Side-chain replacements in a nanobody directed at a bacterial Hpt domain protein

The target, a bacterial Hpt domain protein, has the sequence: MNFNEMAETIGLDEQDFREMAELFVSVGVADLDKLREAYANRNCQGVVMSAHSLKGASANLGFNDIYEIARRVEADARAQKLDGAGEAIGELERKLAGISAALGHH

The binder, a nanobody (VHH), starts from the sequence: QVQLVQSGGGLVQAGGSLRLSCAASVRNFRFYNFGWYRQAPGKQRELVADINVVGKTKYADSGKGRFTISRDNAKNTVYLQMNRLKPEDTAVYYCHAGHIILLDDHAWGQGTQVTVSS

Residues are numbered sequentially along each chain, not by an antibody convention. All structures and binding effects described here are predicted by computation, and none is measured.

The site is largely helical. The target's Met20, Leu23, Phe24, Val27 and Leu61 form a hydrophobic patch, accompanied by acidic Asp16 and Glu19, by Ile10 and the loop residues Gly11 and Leu12, and by a stretch from Ser53 to Asn60.

In the starting binder, Arg30 of CDR1 forms salt bridges with Asp16 and Glu19, while Phe31 lies against those acids and Met20. Val54 of CDR2 meets Ile10, Gly11 and Leu12. In CDR3, Ile100 touches Met20 and Asn60 and hydrogen-bonds to the latter through the backbone, Ile101 spans the hydrophobic patch, Leu102 rests on Leu23, and Leu103 covers Ser53 and Gly56. Each variant is compared with the parent sequence, the best design up to that point.

1. Leucine in place of Phe31, tyrosine in place of Val54 and threonine in place of Ile100 give a large predicted loss. No reliable binding pose emerges, so the new contacts are unknown. Side chains meeting the target's Met20, Leu12 and Asn60 change together, and none can be singled out.

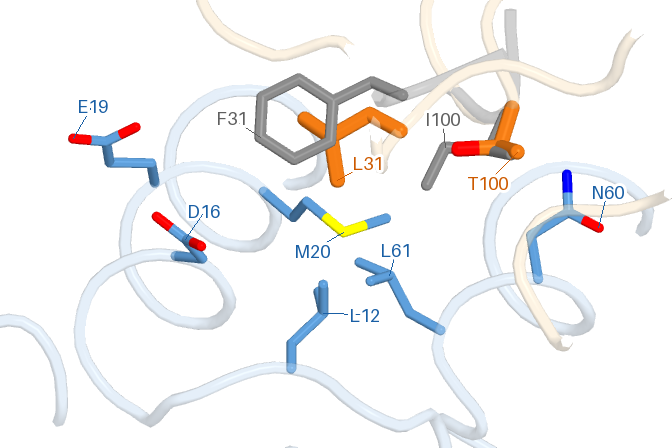
Threonine for Ile100 and leucine for Phe31 near the target's Glu19, Met20 and Asn60, with old side chains gray, new ones orange and target residues blue. Throughout, dashed lines are the polar contacts of just the one model drawn; the description keeps to bonds found in a majority of the models.

2. With histidine in place of Arg30, tyrosine in place of Val54 and leucine in place of Ile101, the binder ranks far lower, again without a dependable pose. Histidine, shorter and mostly neutral, is unlikely to reproduce arginine's salt bridges to the target's Asp16 and Glu19, although either accompanying replacement could also be responsible.

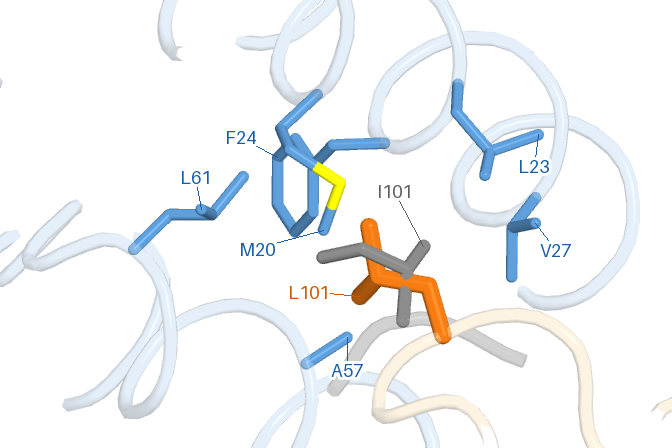
Leucine for Ile101, with the target's Met20, Leu23, Phe24 and Val27.

3. Glutamine in place of Phe31, leucine in place of Ile100 and valine in place of Ile101 produce a predicted loss. Gln31 hydrogen-bonds to the target's Glu19 and keeps Met20 but leaves Asp16, while Leu100 preserves the old contacts. The shorter Val101 no longer reaches Met20 or Leu61. The new hydrogen bond may not repay the reduced hydrophobic burial.

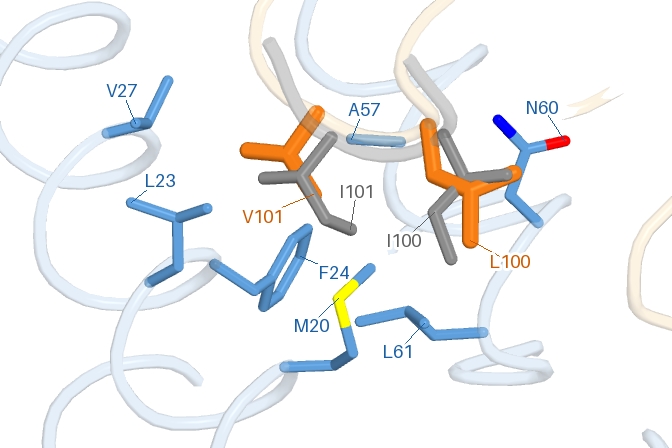
Valine for Ile101 and leucine for Ile100, with the target's Met20, Phe24, Asn60 and Leu61.

4. A variant with isoleucine in place of Val53, aspartate in place of Leu102 and glutamate in place of His106 ranks higher. In CDR2, Ile53 settles against the target's Leu12, which valine only grazed. Asp102 gives up leucine's contact with Leu23, and position 106 has no persistent target contact before or after. The extra methylene at 53 is a plausible contributor, though it is not tested alone. This variant becomes the parent sequence.

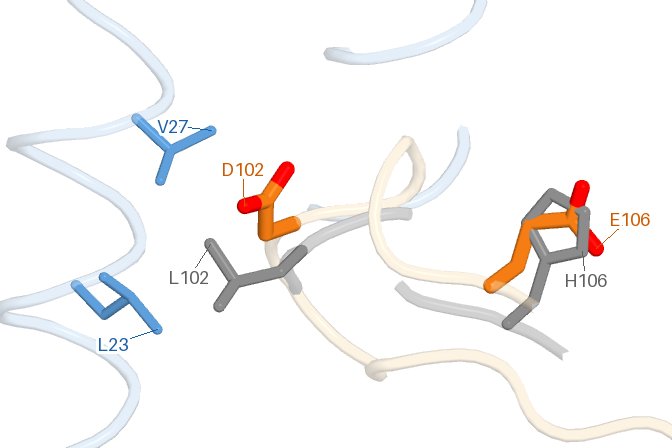
Aspartate for Leu102 and glutamate for His106, with the target's Leu23 and Val27.

5. Aspartate in place of Asn33 and asparagine in place of His99 bring a predicted gain. Position 33 makes no lasting contact in either form, and Asn99 merely brushes the target's Leu23, where histidine also brushed Met20. The neighbours rearrange, however. The binder's Phe31 exchanges Asp16 for Leu23, Ile53 reaches Met20, and Asp102 takes up Val27, while Ile100 releases Met20 and Ile101 releases Val27. The benefit may therefore be indirect, arising from how the loops sit. Both replacements pass into the parent sequence.

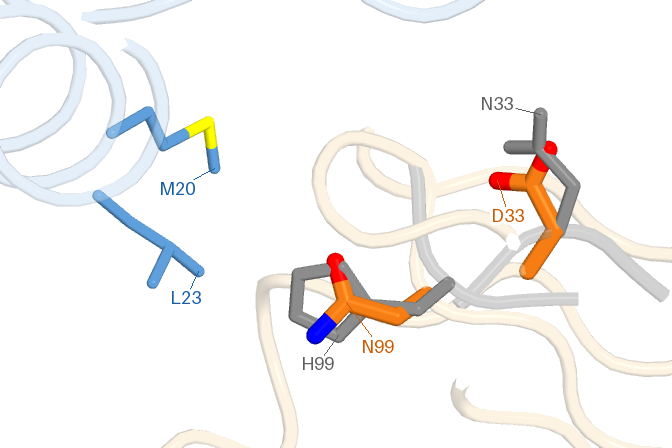
Asparagine for His99 and aspartate for Asn33, with the target's Met20 and Leu23.

6. Methionine in place of Ile101, together with valine in place of Asp102, leads to a large predicted loss. Met101 retains the target's Met20, Leu23 and Phe24 and adds Leu61, but Val102 scarcely meets Val27, and the binder's Leu103 moves from Gly56 to His52. A flexible chain at 101 or a branched one at 102 may disturb the seating of CDR3. The parent sequence is retained.

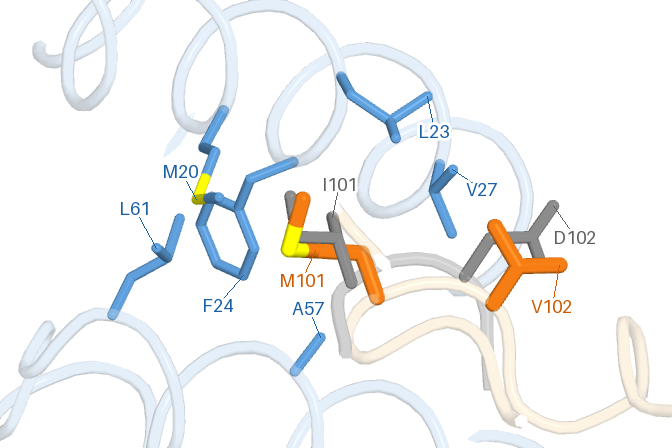
Methionine for Ile101 and valine for Asp102, with the target's Met20, Phe24, Val27 and Leu61.

7. The binder ranks far lower with phenylalanine in place of Ile100 and leucine in place of Ile101. Phe100 keeps the backbone hydrogen bond to the target's Asn60 and adds Met20 and Leu61, while Leu101 also extends to Leu61. These richer contacts do not explain the result. One possibility is that isoleucine, which branches next to the backbone, supports a loop shape that its replacements do not.

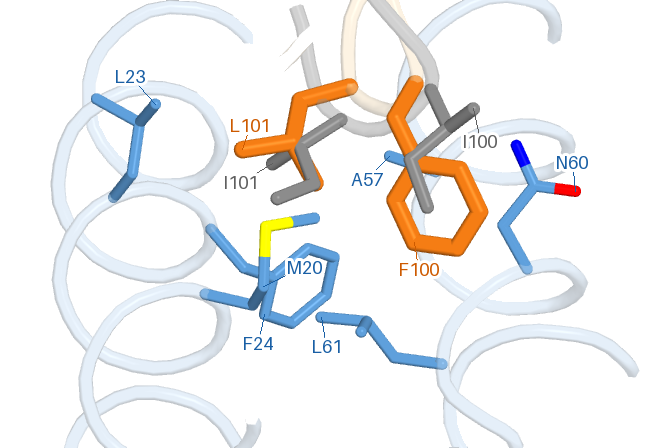
Leucine for Ile101 and phenylalanine for Ile100, with the target's Met20, Phe24, Asn60 and Leu61.

8. Serine in place of Asn99, phenylalanine in place of Ile100 and serine in place of Asp104 result in a predicted loss. The serines drop faint contacts with the target's Leu23 and Lys34, respectively. Phe100 holds Asn60 and spreads to Ile10, Met20 and Leu61, yet wider coverage again accompanies a lower rank. The loss is milder than in variant 7, hinting that keeping Ile101 helps.

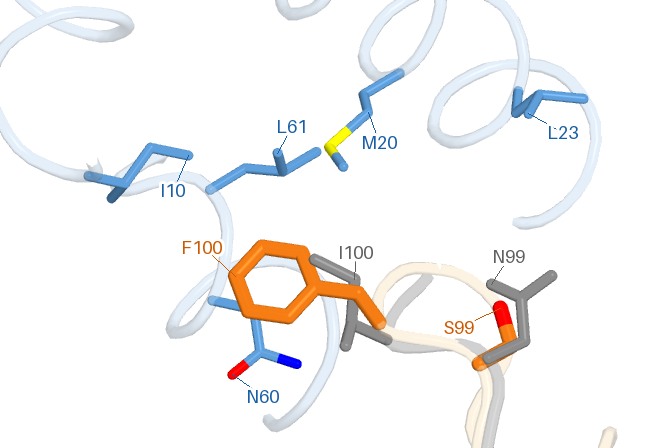
Phenylalanine for Ile100 and serine for Asn99, with the target's Ile10, Met20, Leu23 and Asn60.

9. Asparagine in place of Asp102 and serine in place of Asp104 leave the rank essentially unchanged. Asn102, similar in shape to aspartate, still lies against the target's Val27, and Ser104 forfeits only a marginal approach to Lys34. Neither negative charge appears necessary. The parent sequence stays as it is.

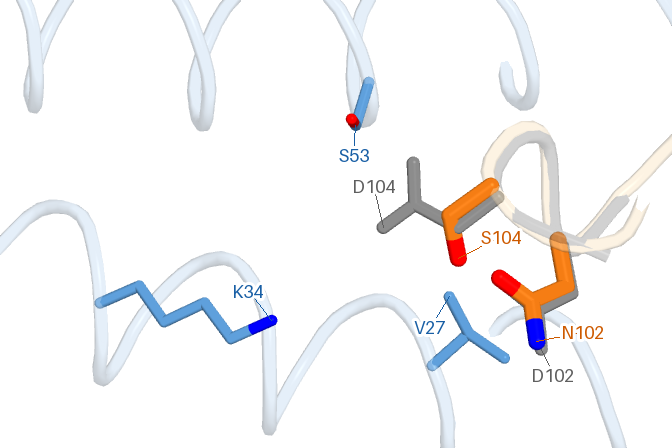
Asparagine for Asp102 and serine for Asp104, with the target's Val27, Lys34 and Ser53.

10. Combining leucine in place of Phe31, valine in place of Ile53 and tyrosine in place of Asp102 gives a large predicted loss, and the complex cannot be modelled with confidence. Both side chains that shrink had bordered the target's Met20, and a bulky ring arrives at the position facing Val27. Any of these changes could unsettle the fit.

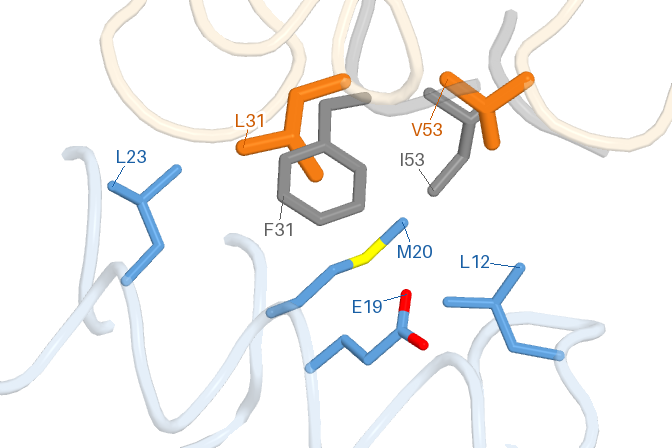
Leucine for Phe31 and valine for Ile53, with the target's Leu12, Glu19, Met20 and Leu23.

11. With serine in place of Gly55 and serine in place of Asp104, the predicted change is negligible. Position 55 in CDR2 has no sustained contact either way, and the slight touch on the target's Lys34 again disappears. These positions seem peripheral, and neither serine is carried forward.

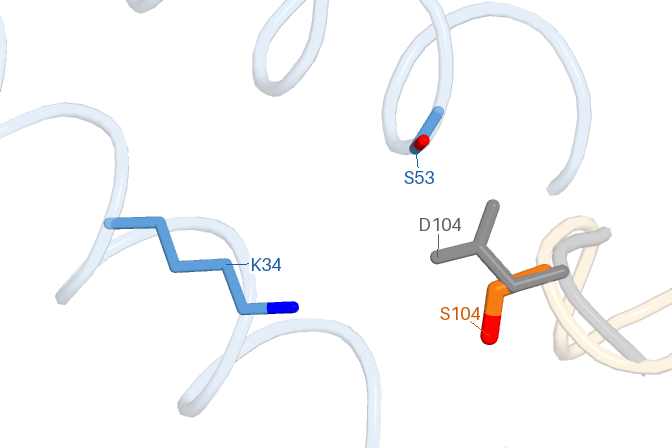
Serine for Asp104, with the target's Lys34 and Ser53.

12. A variant carrying aspartate in place of Asn99 and proline in place of Asp102 ranks far lower and has no trustworthy pose. Aspartate puts a charge where asparagine skimmed the target's nonpolar Leu23. Proline constrains the backbone and removes its amide hydrogen at the position facing Val27. Either could distort CDR3.

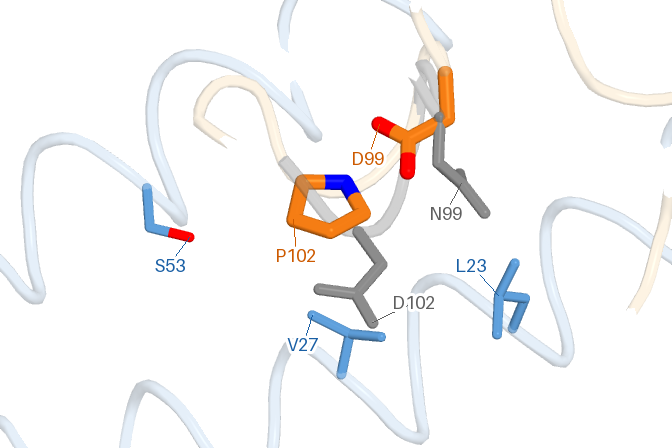
Proline for Asp102 and aspartate for Asn99, with the target's Leu23, Val27 and Ser53.

13. Valine in place of Ile53, threonine in place of Ile101 and asparagine in place of Leu103 incur a large predicted loss. Val53 leaves the target's Met20 and only grazes Leu12. Thr101 trades Phe24 for Leu61, bringing a hydroxyl into the hydrophobic patch. Asn103 keeps Gly56, adds Ser53 and hydrogen-bonds to His52. The binder's Ile100 regains Met20, but its Asp104 nears the like-charged Asp31 of the target. Reduced nonpolar burial and repulsion plausibly outweigh the additions.

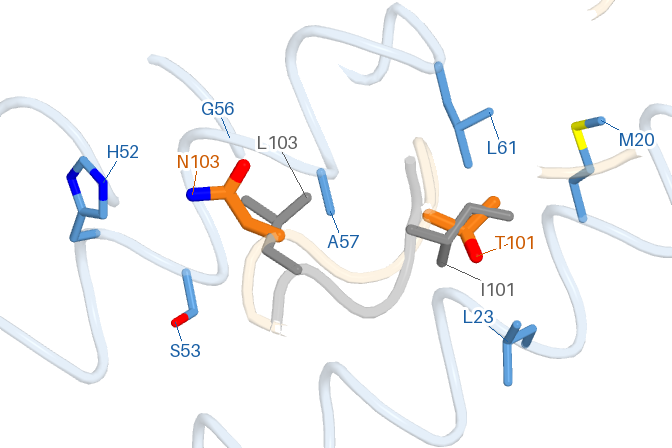
Threonine for Ile101 and asparagine for Leu103, with the target's Met20, Leu23, His52 and Gly56.

14. Glycine in place of Phe31 and arginine in place of Ile53 rank far lower. Without the ring, position 31 retains only a trace of contact with the target's Met20. Arg53 abandons Leu12 and Met20 for a hydrogen bond to the backbone of Asn60. The binder shifts, separating its Arg30 from Glu19, Val54 from Gly11 and Ile101 from Met20. Hydrophobic support around Met20 thus appears to position the wider interface.

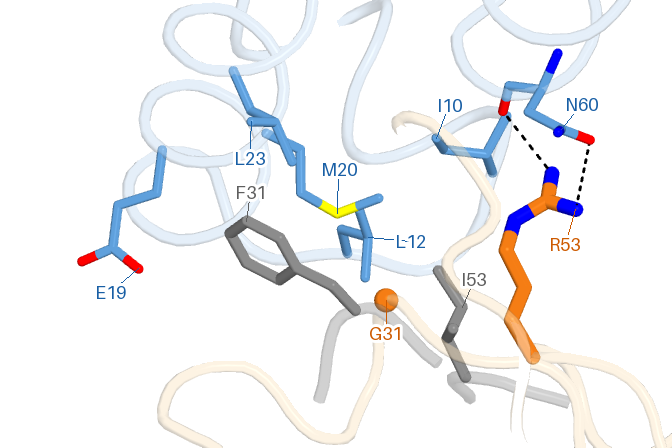
Arginine for Ile53 and glycine for Phe31, with the target's Leu12, Glu19, Met20 and Asn60.

15. Alanine in place of Phe31, asparagine in place of Val54 and serine in place of Ile100 yield a large predicted loss, with no credible pose. Every CDR gives up nonpolar surface, which probably leaves too little to hold the binder against the target's Met20, Gly11 and Asn60.

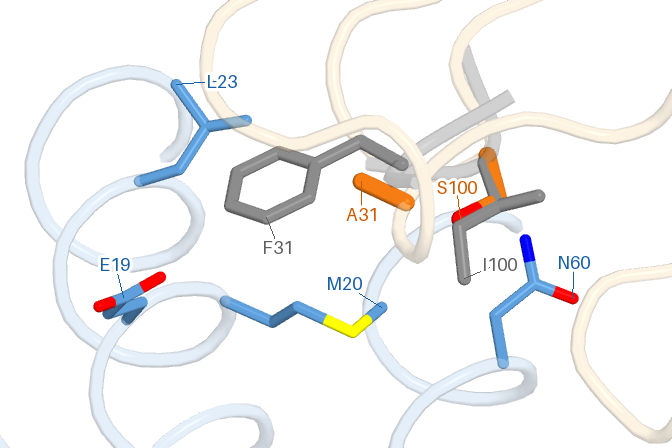
Serine for Ile100 and alanine for Phe31, with the target's Glu19, Met20, Leu23 and Asn60.

16. With tyrosine in place of Phe31 and aspartate in place of Asn99, the binder ranks far lower. Tyr31 hydrogen-bonds to the target's Glu19 and keeps Met20 but loses Leu23, which Asp99 touches as lightly as asparagine did. The hydroxyl may draw the ring away from the patch, though the charge at 99, shared with variant 12, could equally be the cause.

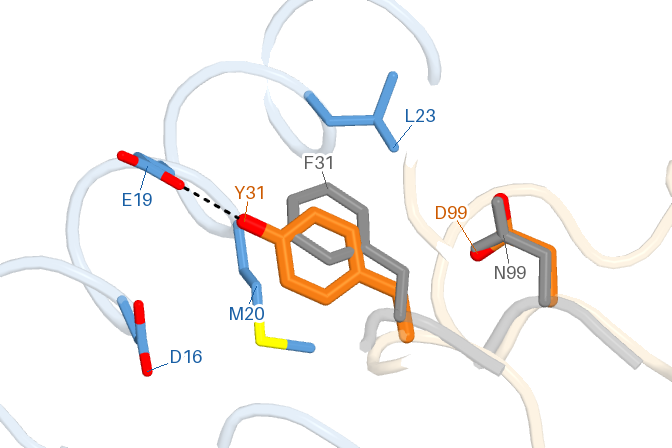
Tyrosine for Phe31 and aspartate for Asn99, with the target's Asp16, Glu19, Met20 and Leu23.

The best design overall is variant 5, which carries Asp33, Ile53, Asn99, Asp102 and Glu106. It ranks far higher than the starting binder, and its interface is predicted with confidence.

Its sequence is: QVQLVQSGGGLVQAGGSLRLSCAASVRNFRFYDFGWYRQAPGKQRELVADINIVGKTKYADSGKGRFTISRDNAKNTVYLQMNRLKPEDTAVYYCHAGNIIDLDDEAWGQGTQVTVSS

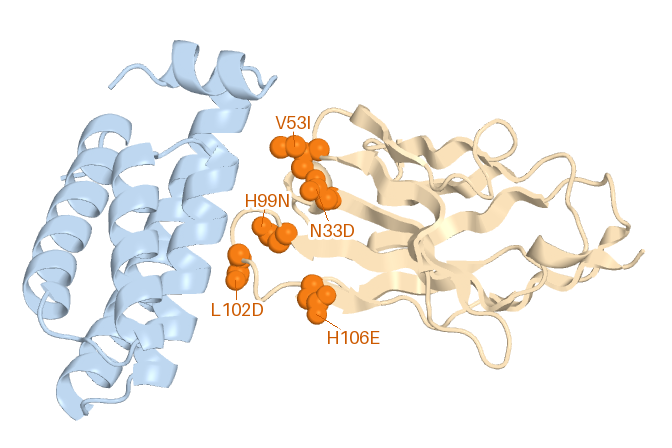
The final complex, with the target pale blue, the binder pale orange and side chains that differ from the start as orange spheres.

Because every variant combines replacements, preferences at single positions remain inferences. The predictions favor a hydrophobic core around the target's Met20, supplied by the binder's Phe31 against Met20 and Leu23, Ile53 against Leu12 and Met20, and Ile101 against Met20, Leu23 and Phe24. Around this core, they favor Arg30 paired with Asp16 and Glu19, a compact Val54 at Gly11, Ile100 with its backbone hydrogen bond to Asn60, and Leu103 over Gly56. Aspartate or asparagine suits position 102 beside Val27, neutral asparagine suits 99, and positions 55 and 104 tolerate serine.

The predictions disfavor smaller or more polar side chains in the core, even when they add a hydrogen bond, as well as phenylalanine at 100, aspartate at 99, and valine, tyrosine or proline at 102. Every variant that alters Phe31, Ile100 or Ile101 ranks lower, including those that touch more of the target, which suggests that this site rewards fit of shape over breadth of contact.